The target was the CMP domain of human DNA-binding protein SATB2: GLMIPVFCVVEQLDGSLEYDNREEHAEFVLVRKDVLFSQLVETALLALGYSHSSAAQAQGIIKLGRWNPLPLSYVTDAPDATVADMLQDVYHVVTLKIQLQS

The starting binder was an antibody Fv: VH: QITLKESGPTLVKPTQTLTLTCTFSGFDIRRKIVVASWIRQPPGKALEWLASILLLDATENNPSLKSRLTVTKDTSKNQVVLTMTNMDPVDTATYYCARDLDDLLDQEVFAVWGQGTLVTVSS VL: DIQMTQSPSSLSTSVGDRVTITCRASQGINNYLAWYQQKPGKAPKLLIYAASSLHSGVASRFSGSGSGTDFTFTISSLQPEDVATYFCQQGYSAPFTFGQGTKLEIK

The two are predicted to dock like this:
């Protein structure tokens, strides 16, 4: 198809002074193959129903199999690389971990 | 078709630094998640894994050689580069670069190998 | 470090015979074991990964089995082109280590 399933774990910190309060939401998100890899986090959050402002401010790290988690910017330096370019062969061992900003 | 080719010097003197380059053909390493590895084989002996690299800065080195090894990607040249300091005659070996199996990031499997290059360390 | 011990170190047998090579890991490695073929002057060639999965383009007479610490590689009917040295390799934990090899010859 035209989509790649991406396993996403979304973590939200509440805006209170009590920083220990965390919520996690884990879900596969279908992402279009032609989405730019640099826009993966924002695209995934919009697909999950988060606001444009939350999606635009979120930061993500990617877990690739046995390797330690990495910022998405470490995966490729090609600005025109797509989600298909990077993930088509490996999506089954990828976790995209997203931290929402308040 | 994806191929790998090692290049670099074949004769190195003790204490010198070895630099070997692995050039990928058939795809752009900036557009695919690739694990590349360096493995060596002394004449008549077992293979020894040296290092692996995923992405720009995610590397893993054999602990026995960790301080001597640096592995980097040169994405503009579609290359992976091994640098090994303080060479010694015991480091004489055929050096291979290899690409890991594409869809198996949970373990190390060396699926596609270059032809290898013999590096002799001698005074 | 996980040591990989192969048996036998060499083997001489006839075309058409069944060949069995074993590999033992010094600790559990799940099924993260690969088998390679290496002919003189050539790079290793991947035959089997994940203990039992046949790599693309590899002849079906090659097979593997096992998990944990004990692994077996089999050639169901030896062919003349199978003369080579065979290695196991664990991919479970760095440093990733290889067996010492089994040299296979035809009588």
């Amino acid at each position: 198809g035209l989509m790649i399933p991406v396993f996403c774990v979304v973590e939200q910190l509440d805006g209170s002074l009590e920083y220990d309060n965390r919520e996690e939401h884990a879900e596969f998100v279908l992402v279009r193959k032609d989405v730019l890899f640099s826009q993966l986090v924002e695209t995934a959050l919009l697909a999950l129903g988060y606001s444009h402002s939350s999606a635009a401010q979120a930061q993500g790290i990617i877990k690739l199999g046995r390797w330690n988690p990495l910022p998405l910017s470490y995966v490729t330096d090609a600005p025109d690389a797509t989600v298909a370019d990077m993930l088509q062969d490996v999506y089954h061992v990828v976790t995209l971990k997203i931290q929402l900003q308040s | 078709q994806i191929t790998l080719k090692e290049s670099g010097p074949t004769l190195v003197k003790p204490t010198q630094t070895l630099t070997l380059t692995c050039t990928f053909s058939g795809f752009d390493i900036r557009r695919k998640i690739v694990v590349a590895s360096w493995i060596r084989q002394p004449p008549g002996k077992a293979l020894e894994w040296l290092a692996s690299i995923l992405l720009l800065d995610a590397t893993e080195n054999n602990p026995s050689l960790k301080s001597r090894l640096t592995v980097t990607k040169d994405t503009s040249k579609n290359q992976v580069v091994l640098t090994m300091t303080n060479m010694d005659p015991v480091d004489t070996a055929t050096y291979y670069c290899a690409r890991d199996l594409d869809d198996l990031l949970d373990q190390e499997v060396f699926a596609v190998w270059g032809q290898g290059t013999l590096v002799t360390v001698s005074s | 470090d996980i040591q990989m011990t192969q048996s036998p170190s060499s083997l001489s047998t006839s075309v058409g015979d069944r060949v069995t090579i074993t590999c033992r890991a010094s600790q559990g490695i799940n099924n993260y074991l690969a088998w390679y073929q290496q002919k003189p002057g050539k790079a290793p060639k991947l035959l089997i990964y994940a203990a039992s999965s046949l790599h693309s383009g590899v002849a079906s007479r090659f097979s593997g089995s096992g998990s944990g610490t004990d692994f077996t590689f089999t050639i169901s009917s030896l062919q003349p082109e199978d003369v080579a040295t065979y290695f196991c390799q664990q991919g479970y934990s760095a440093p990733f280590t290889f067996g010492q090899g089994t040299k296979l010859e035809i009588k």

The site was a hydrophobic patch of L64, W67, L70, Y74, V75, M86, V90 and V93, accompanied by basic R66 and acidic D77, D80, D85 and D89. Below, antibody residues are marked HC (heavy chain) or LC (light chain) and numbered sequentially along each chain, while unmarked residues belong to SATB2. All structures were modeled, and the effects on binding were calculated without any experimental test. Each mutant was compared with the working design, the best found up to that point.

HC R30H left predicted affinity about the same. Histidine replaced the salt bridge to D77 with a hydrogen bond, while keeping the backbone hydrogen bond to T76 and the contact with A78. A full positive charge seemed unnecessary here.

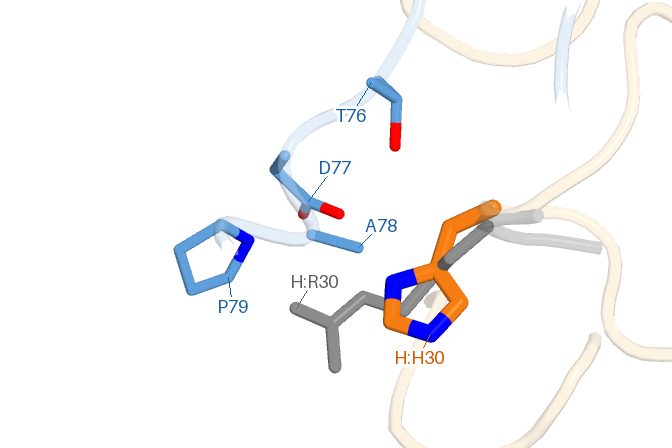
HC R30H near T76, D77 and A78, with the old side chain gray, the new one orange and the target blue. Dashes in these pictures mark polar contacts in a single prediction; only those that persist from model to model count as bonds in the text.

HC K32H also made no appreciable difference to the calculation. The salt bridge to D89 disappeared, and histidine only grazed D85, M86 and D89. That ion pair apparently added little, as often happens when water competes for charged groups.

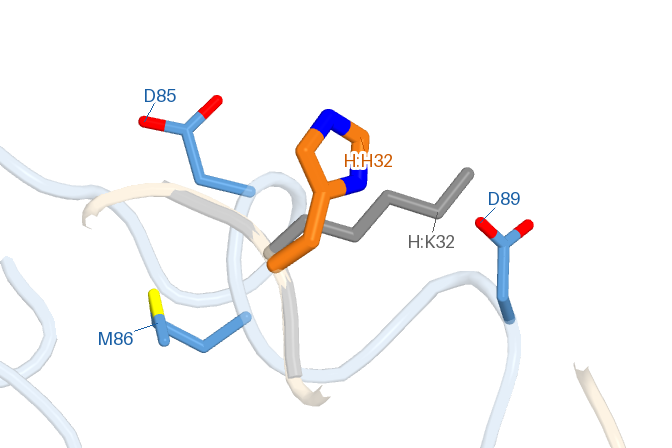
HC K32H beside D85, M86 and D89.

With HC R30N, R31V and E60S, predicted affinity fell sharply. All three positions lost salt bridges: HC 30 to D77, HC 31 to D80 and D85, and HC 60 to R66. Removing so much charge complementarity probably caused the fall, though the individual costs could not be separated.

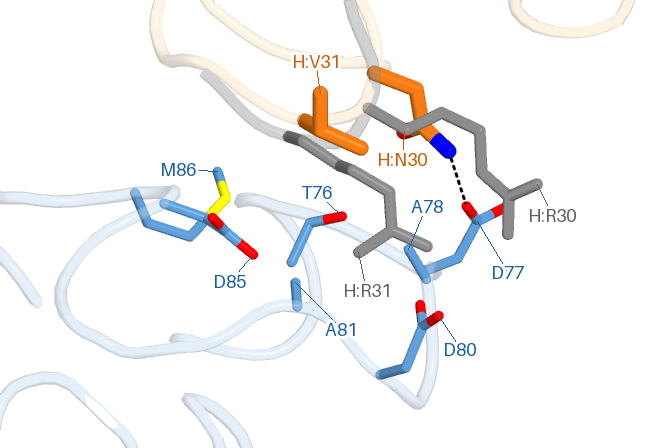
HC R30N and R31V with T76, D77, D80 and D85.

The pair HC R31G and L55M was disfavored by the calculation. Glycine could not bridge D80 and D85, and methionine failed to hold the leucine's place against L70, Y74 and V75. Neighboring HC R30 also lost its contacts, perhaps because glycine loosened the loop.

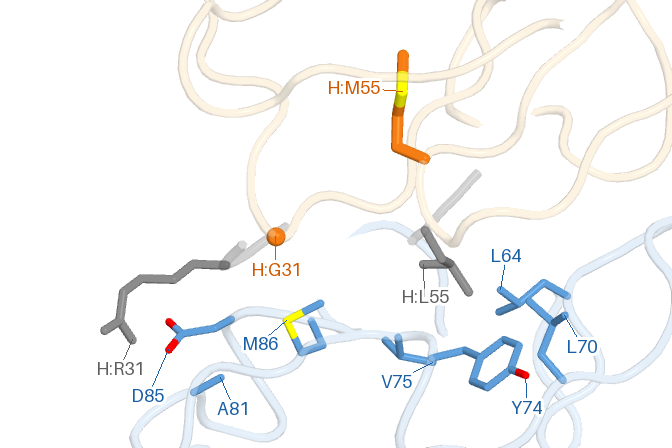
HC R31G and L55M with L70, Y74, V75 and D85.

HC L54I and D103G, together with LC H55Q, raised predicted affinity, and this mutant replaced the starting Fv as the working design. Isoleucine lay against L64 and W67, as leucine had. Glycine gave up a backbone hydrogen bond to H92 but removed a negative charge near D89, while LC 55 made no lasting target contact. Better hydrophobic fit and reduced repulsion were both plausible explanations.

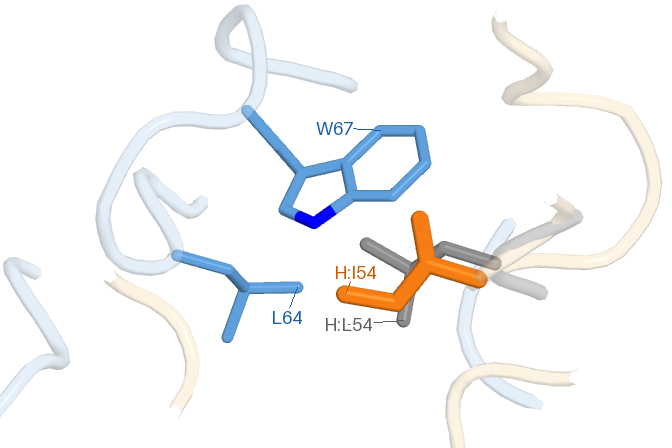
HC L54I beside L64 and W67.

For HC I53V with T59I, predicted affinity fell. Both positions only brushed W67, before and after, so their own contacts offered no explanation. Lost packing elsewhere, including that of HC L55 against L64, suggested an indirect effect on loop placement.

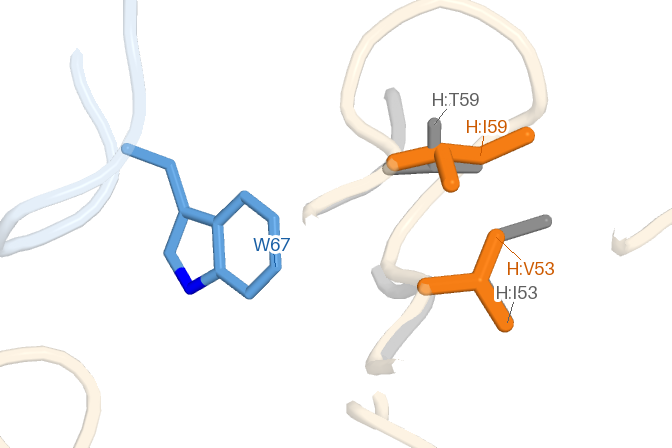
HC I53V and T59I near W67.

A mutant combining HC R31K and I54Y with the reversion LC Q55H was disfavored by the calculation. Lysine kept the salt bridge to D80 but lost the one to D85, and tyrosine met W67 but no longer L64. LC 55 still made no lasting contact, leaving the HC substitutions as the likelier causes.

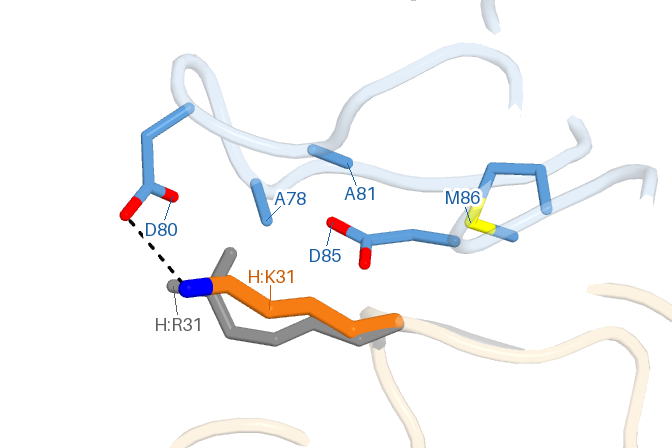
HC R31K among A78, D80 and D85.

HC I33V, S52K and A58W together brought a large fall in predicted affinity. The shorter valine no longer reached V75, and lysine nearly lost the contact that serine had made with W67. Tryptophan spread across W67, N68 and L70, but HC I54 parted from L64 and HC L55 from Y74. The added bulk may have displaced existing packing.

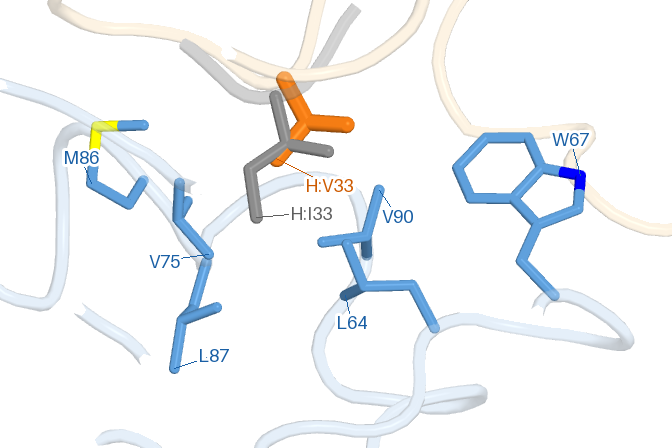
HC I33V with L64, V75 and M86.

Predicted affinity held roughly steady with HC S52V and D102Y. Valine preserved the contact with W67, and tyrosine removed a like charge near D89 without forming a stable contact itself. Any relief may have been offset by lost packing, such as that of HC V35 against W67.

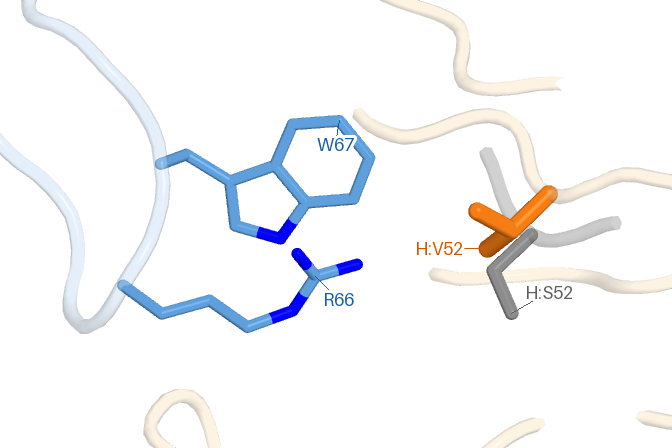
HC S52V beside R66 and W67.

HC R31K and I54Y, this time with LC Q55 retained, lowered predicted affinity. The D85 salt bridge and the contact between HC 54 and L64 were again lost, and HC I33 drew away from L64 and V75. The two HC substitutions were thus enough to cause a fall without the LC reversion.

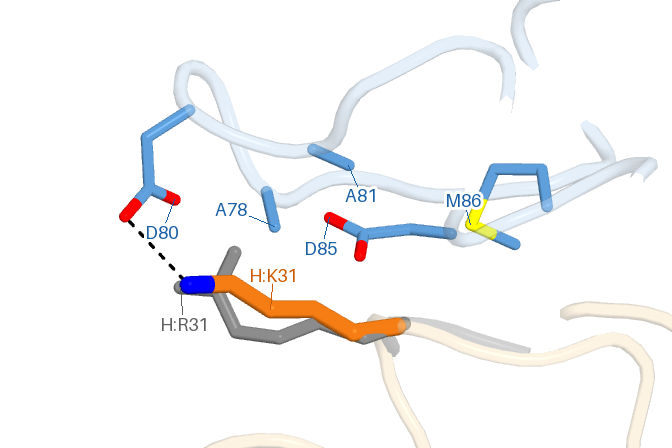
HC R31K near D80, A81 and D85.

HC K32I with LC F96D was about neutral in the calculation. Isoleucine surrendered the salt bridge to D89, while aspartate replaced aromatic packing against R66 with a new salt bridge. The effects could have canceled, or both could have been small.

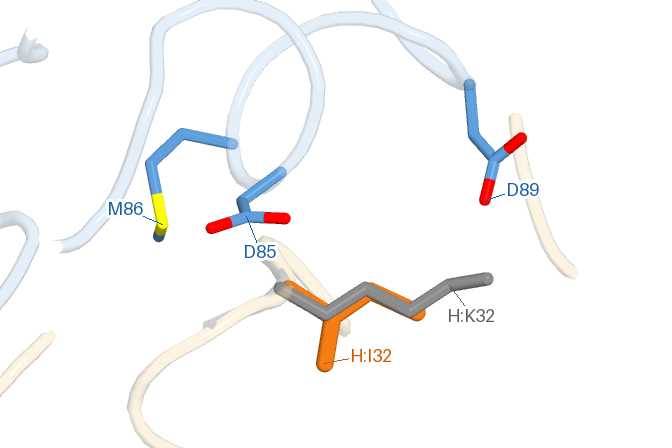
HC K32I with D85, M86 and D89.

HC L105M and LC F96Y left predicted affinity essentially unchanged. Methionine lost the leucine's contacts with L64 and V90 but kept V93 and the main-chain hydrogen bond to R66. Tyrosine exchanged packing against R66 for a hydrogen bond. The preserved backbone pairing may have helped the site tolerate these side chains.

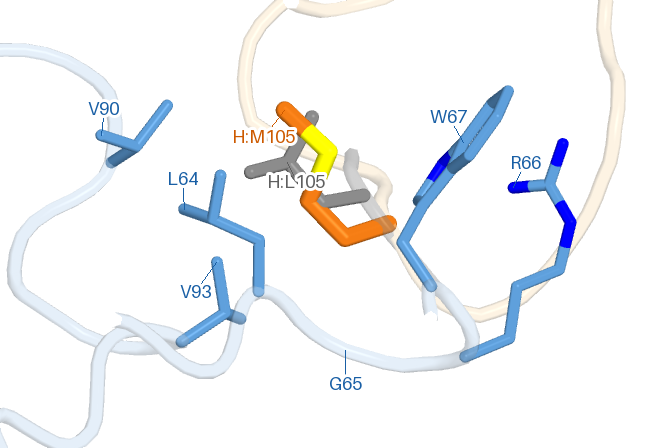
HC L105M with L64, R66, V90 and V93.

The combination of HC R31A, I54W and L56I was strongly disfavored by the calculation. Previously, HC R31 had bridged D80 and D85, HC I54 had touched L64 and W67, and HC L56 had paired its backbone with that of Y74. The mutant could not be placed reliably on the target, so lost charge and crowding by tryptophan remained conjectures.

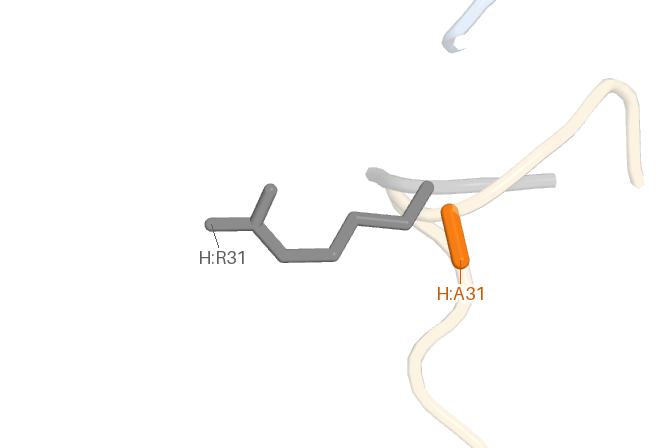
HC R31A, with the old binder superimposed on the new pose and no target residue near enough to draw.

When HC I33L and A58S were joined to the reversion HC I54L, predicted affinity fell. Both leucines kept the partners of the isoleucines they replaced, while serine touched W67 in place of L70, and HC L55 lost Y74. Side-chain branching may have mattered, but the contacts identified no single cause.

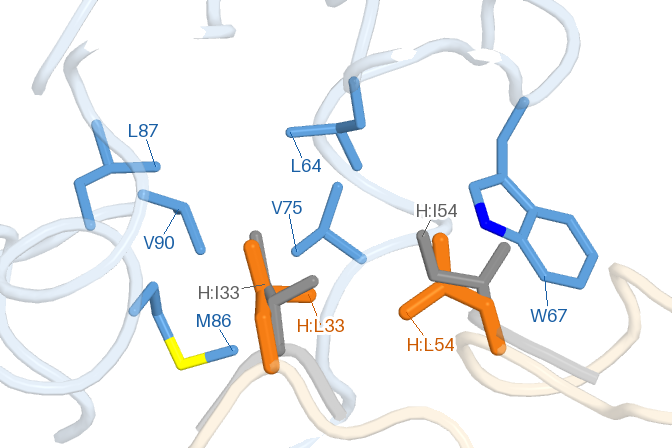
HC I33L and I54L with L64, W67, V75 and M86.

The calculation disfavored HC R31L and T59F combined with LC F96Y. Leucine rested against A81 and could form neither of the arginine's salt bridges. HC 59 still only skimmed W67, and LC Y96 again hydrogen-bonded to R66. Losing the positive charge beside D80 and D85 was the most plausible cost.

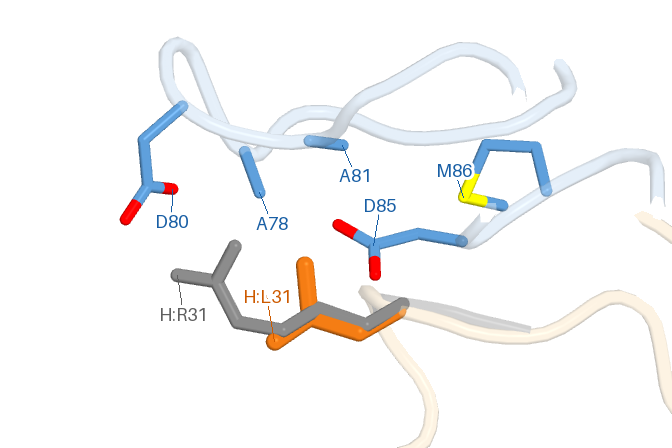
HC R31L near D80, A81 and D85.

With HC L55Y and T59M, predicted affinity rose slightly, and both entered the working design. Tyrosine retained the contacts with L64, L70, Y74 and V75 and added a hydrogen bond to the N68 backbone, while methionine had no stable target partner. HC L56 gained packing along V75, T76 and D77, although HC I33 lost L64 and V75. Neither substitution could be credited alone.

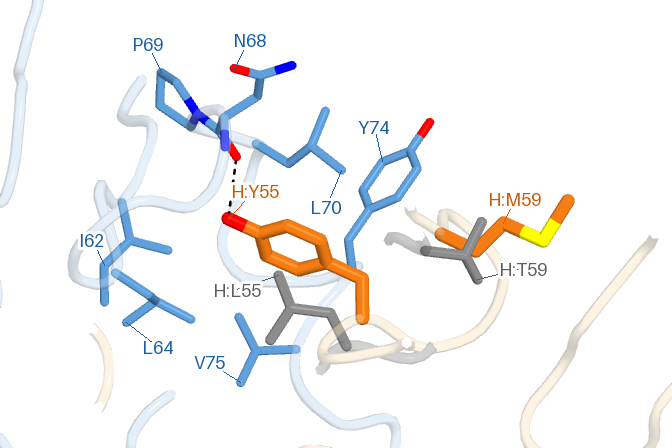
HC L55Y and T59M with L64, N68, L70 and Y74.

HC Y55G was slightly favored by the calculation and was carried forward. The ring's packing and its bond to N68 vanished, but HC I33 regained L64 and V75, and HC R30 regained its packing against D77. A side chain at HC 55 thus appeared dispensable, possibly because its removal let other residues settle against the target.

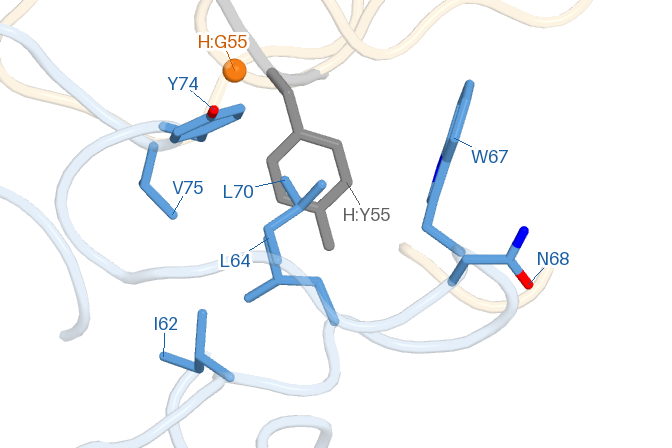
HC Y55G with L64, N68, Y74 and V75.

HC R31K alone scarcely altered predicted affinity, and the working design kept arginine. Lysine retained the salt bridge to D80 and lay against A78 and D85. One bridge seemed sufficient, which pointed toward HC I54Y as the liability in the earlier pairings, although the background had since changed.

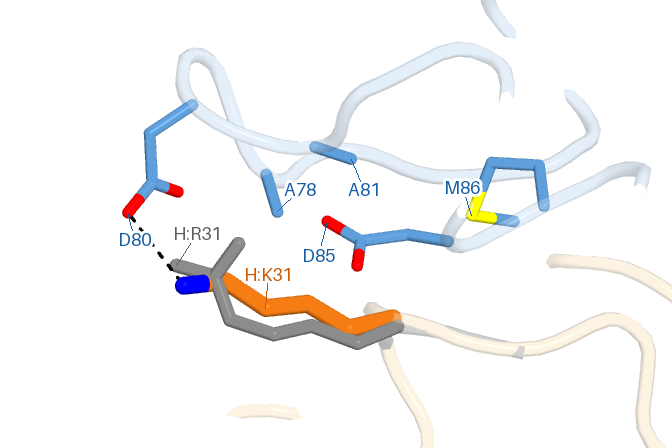
HC R31K beside A78, D80 and D85.

The best design carried HC L54I, L55G, T59M and D103G with LC H55Q. Its interface was modeled with confidence, and its predicted affinity stood far above that of the starting Fv. Its sequence was: VH: QITLKESGPTLVKPTQTLTLTCTFSGFDIRRKIVVASWIRQPPGKALEWLASIIGLDAMENNPSLKSRLTVTKDTSKNQVVLTMTNMDPVDTATYYCARDLDGLLDQEVFAVWGQGTLVTVSS VL: DIQMTQSPSSLSTSVGDRVTITCRASQGINNYLAWYQQKPGKAPKLLIYAASSLQSGVASRFSGSGSGTDFTFTISSLQPEDVATYFCQQGYSAPFTFGQGTKLEIK

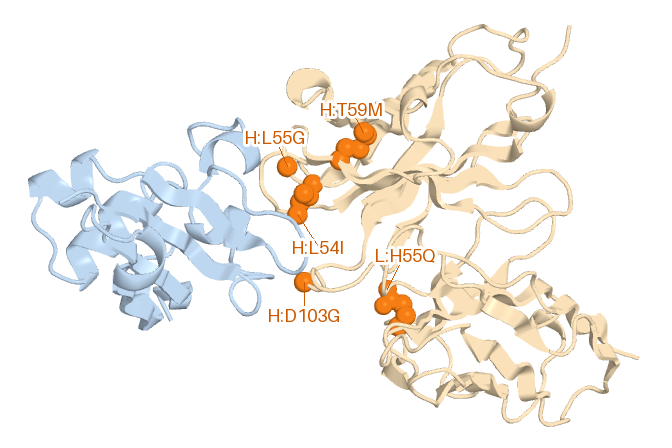
The final complex, with SATB2 pale blue, the antibody pale orange and side chains that differ from the start as orange spheres.

Overall, the predictions favored aliphatic packing on the hydrophobic patch, with complementary charges around it. Isoleucine suited HC 33, against L64, V75 and M86, and HC 54, against L64 and W67. Small residues at HC 35, 52 and 58 lay against W67 or L70, while HC L56 and L105 combined packing with backbone bonds to Y74 and R66, respectively. HC 31 did best with a positive side chain, arginine or lysine, facing D80 and D85. HC E60 and E108 paired with R66, though neither was tested alone.

The calculation tolerated histidine at HC 30 or 32 and slightly preferred glycine to tyrosine at HC 55. It disfavored mutants that removed the charge at HC 31, put an aromatic ring at HC 54, or placed bulky residues at both HC 52 and 58, although each of these warnings came from combined substitutions.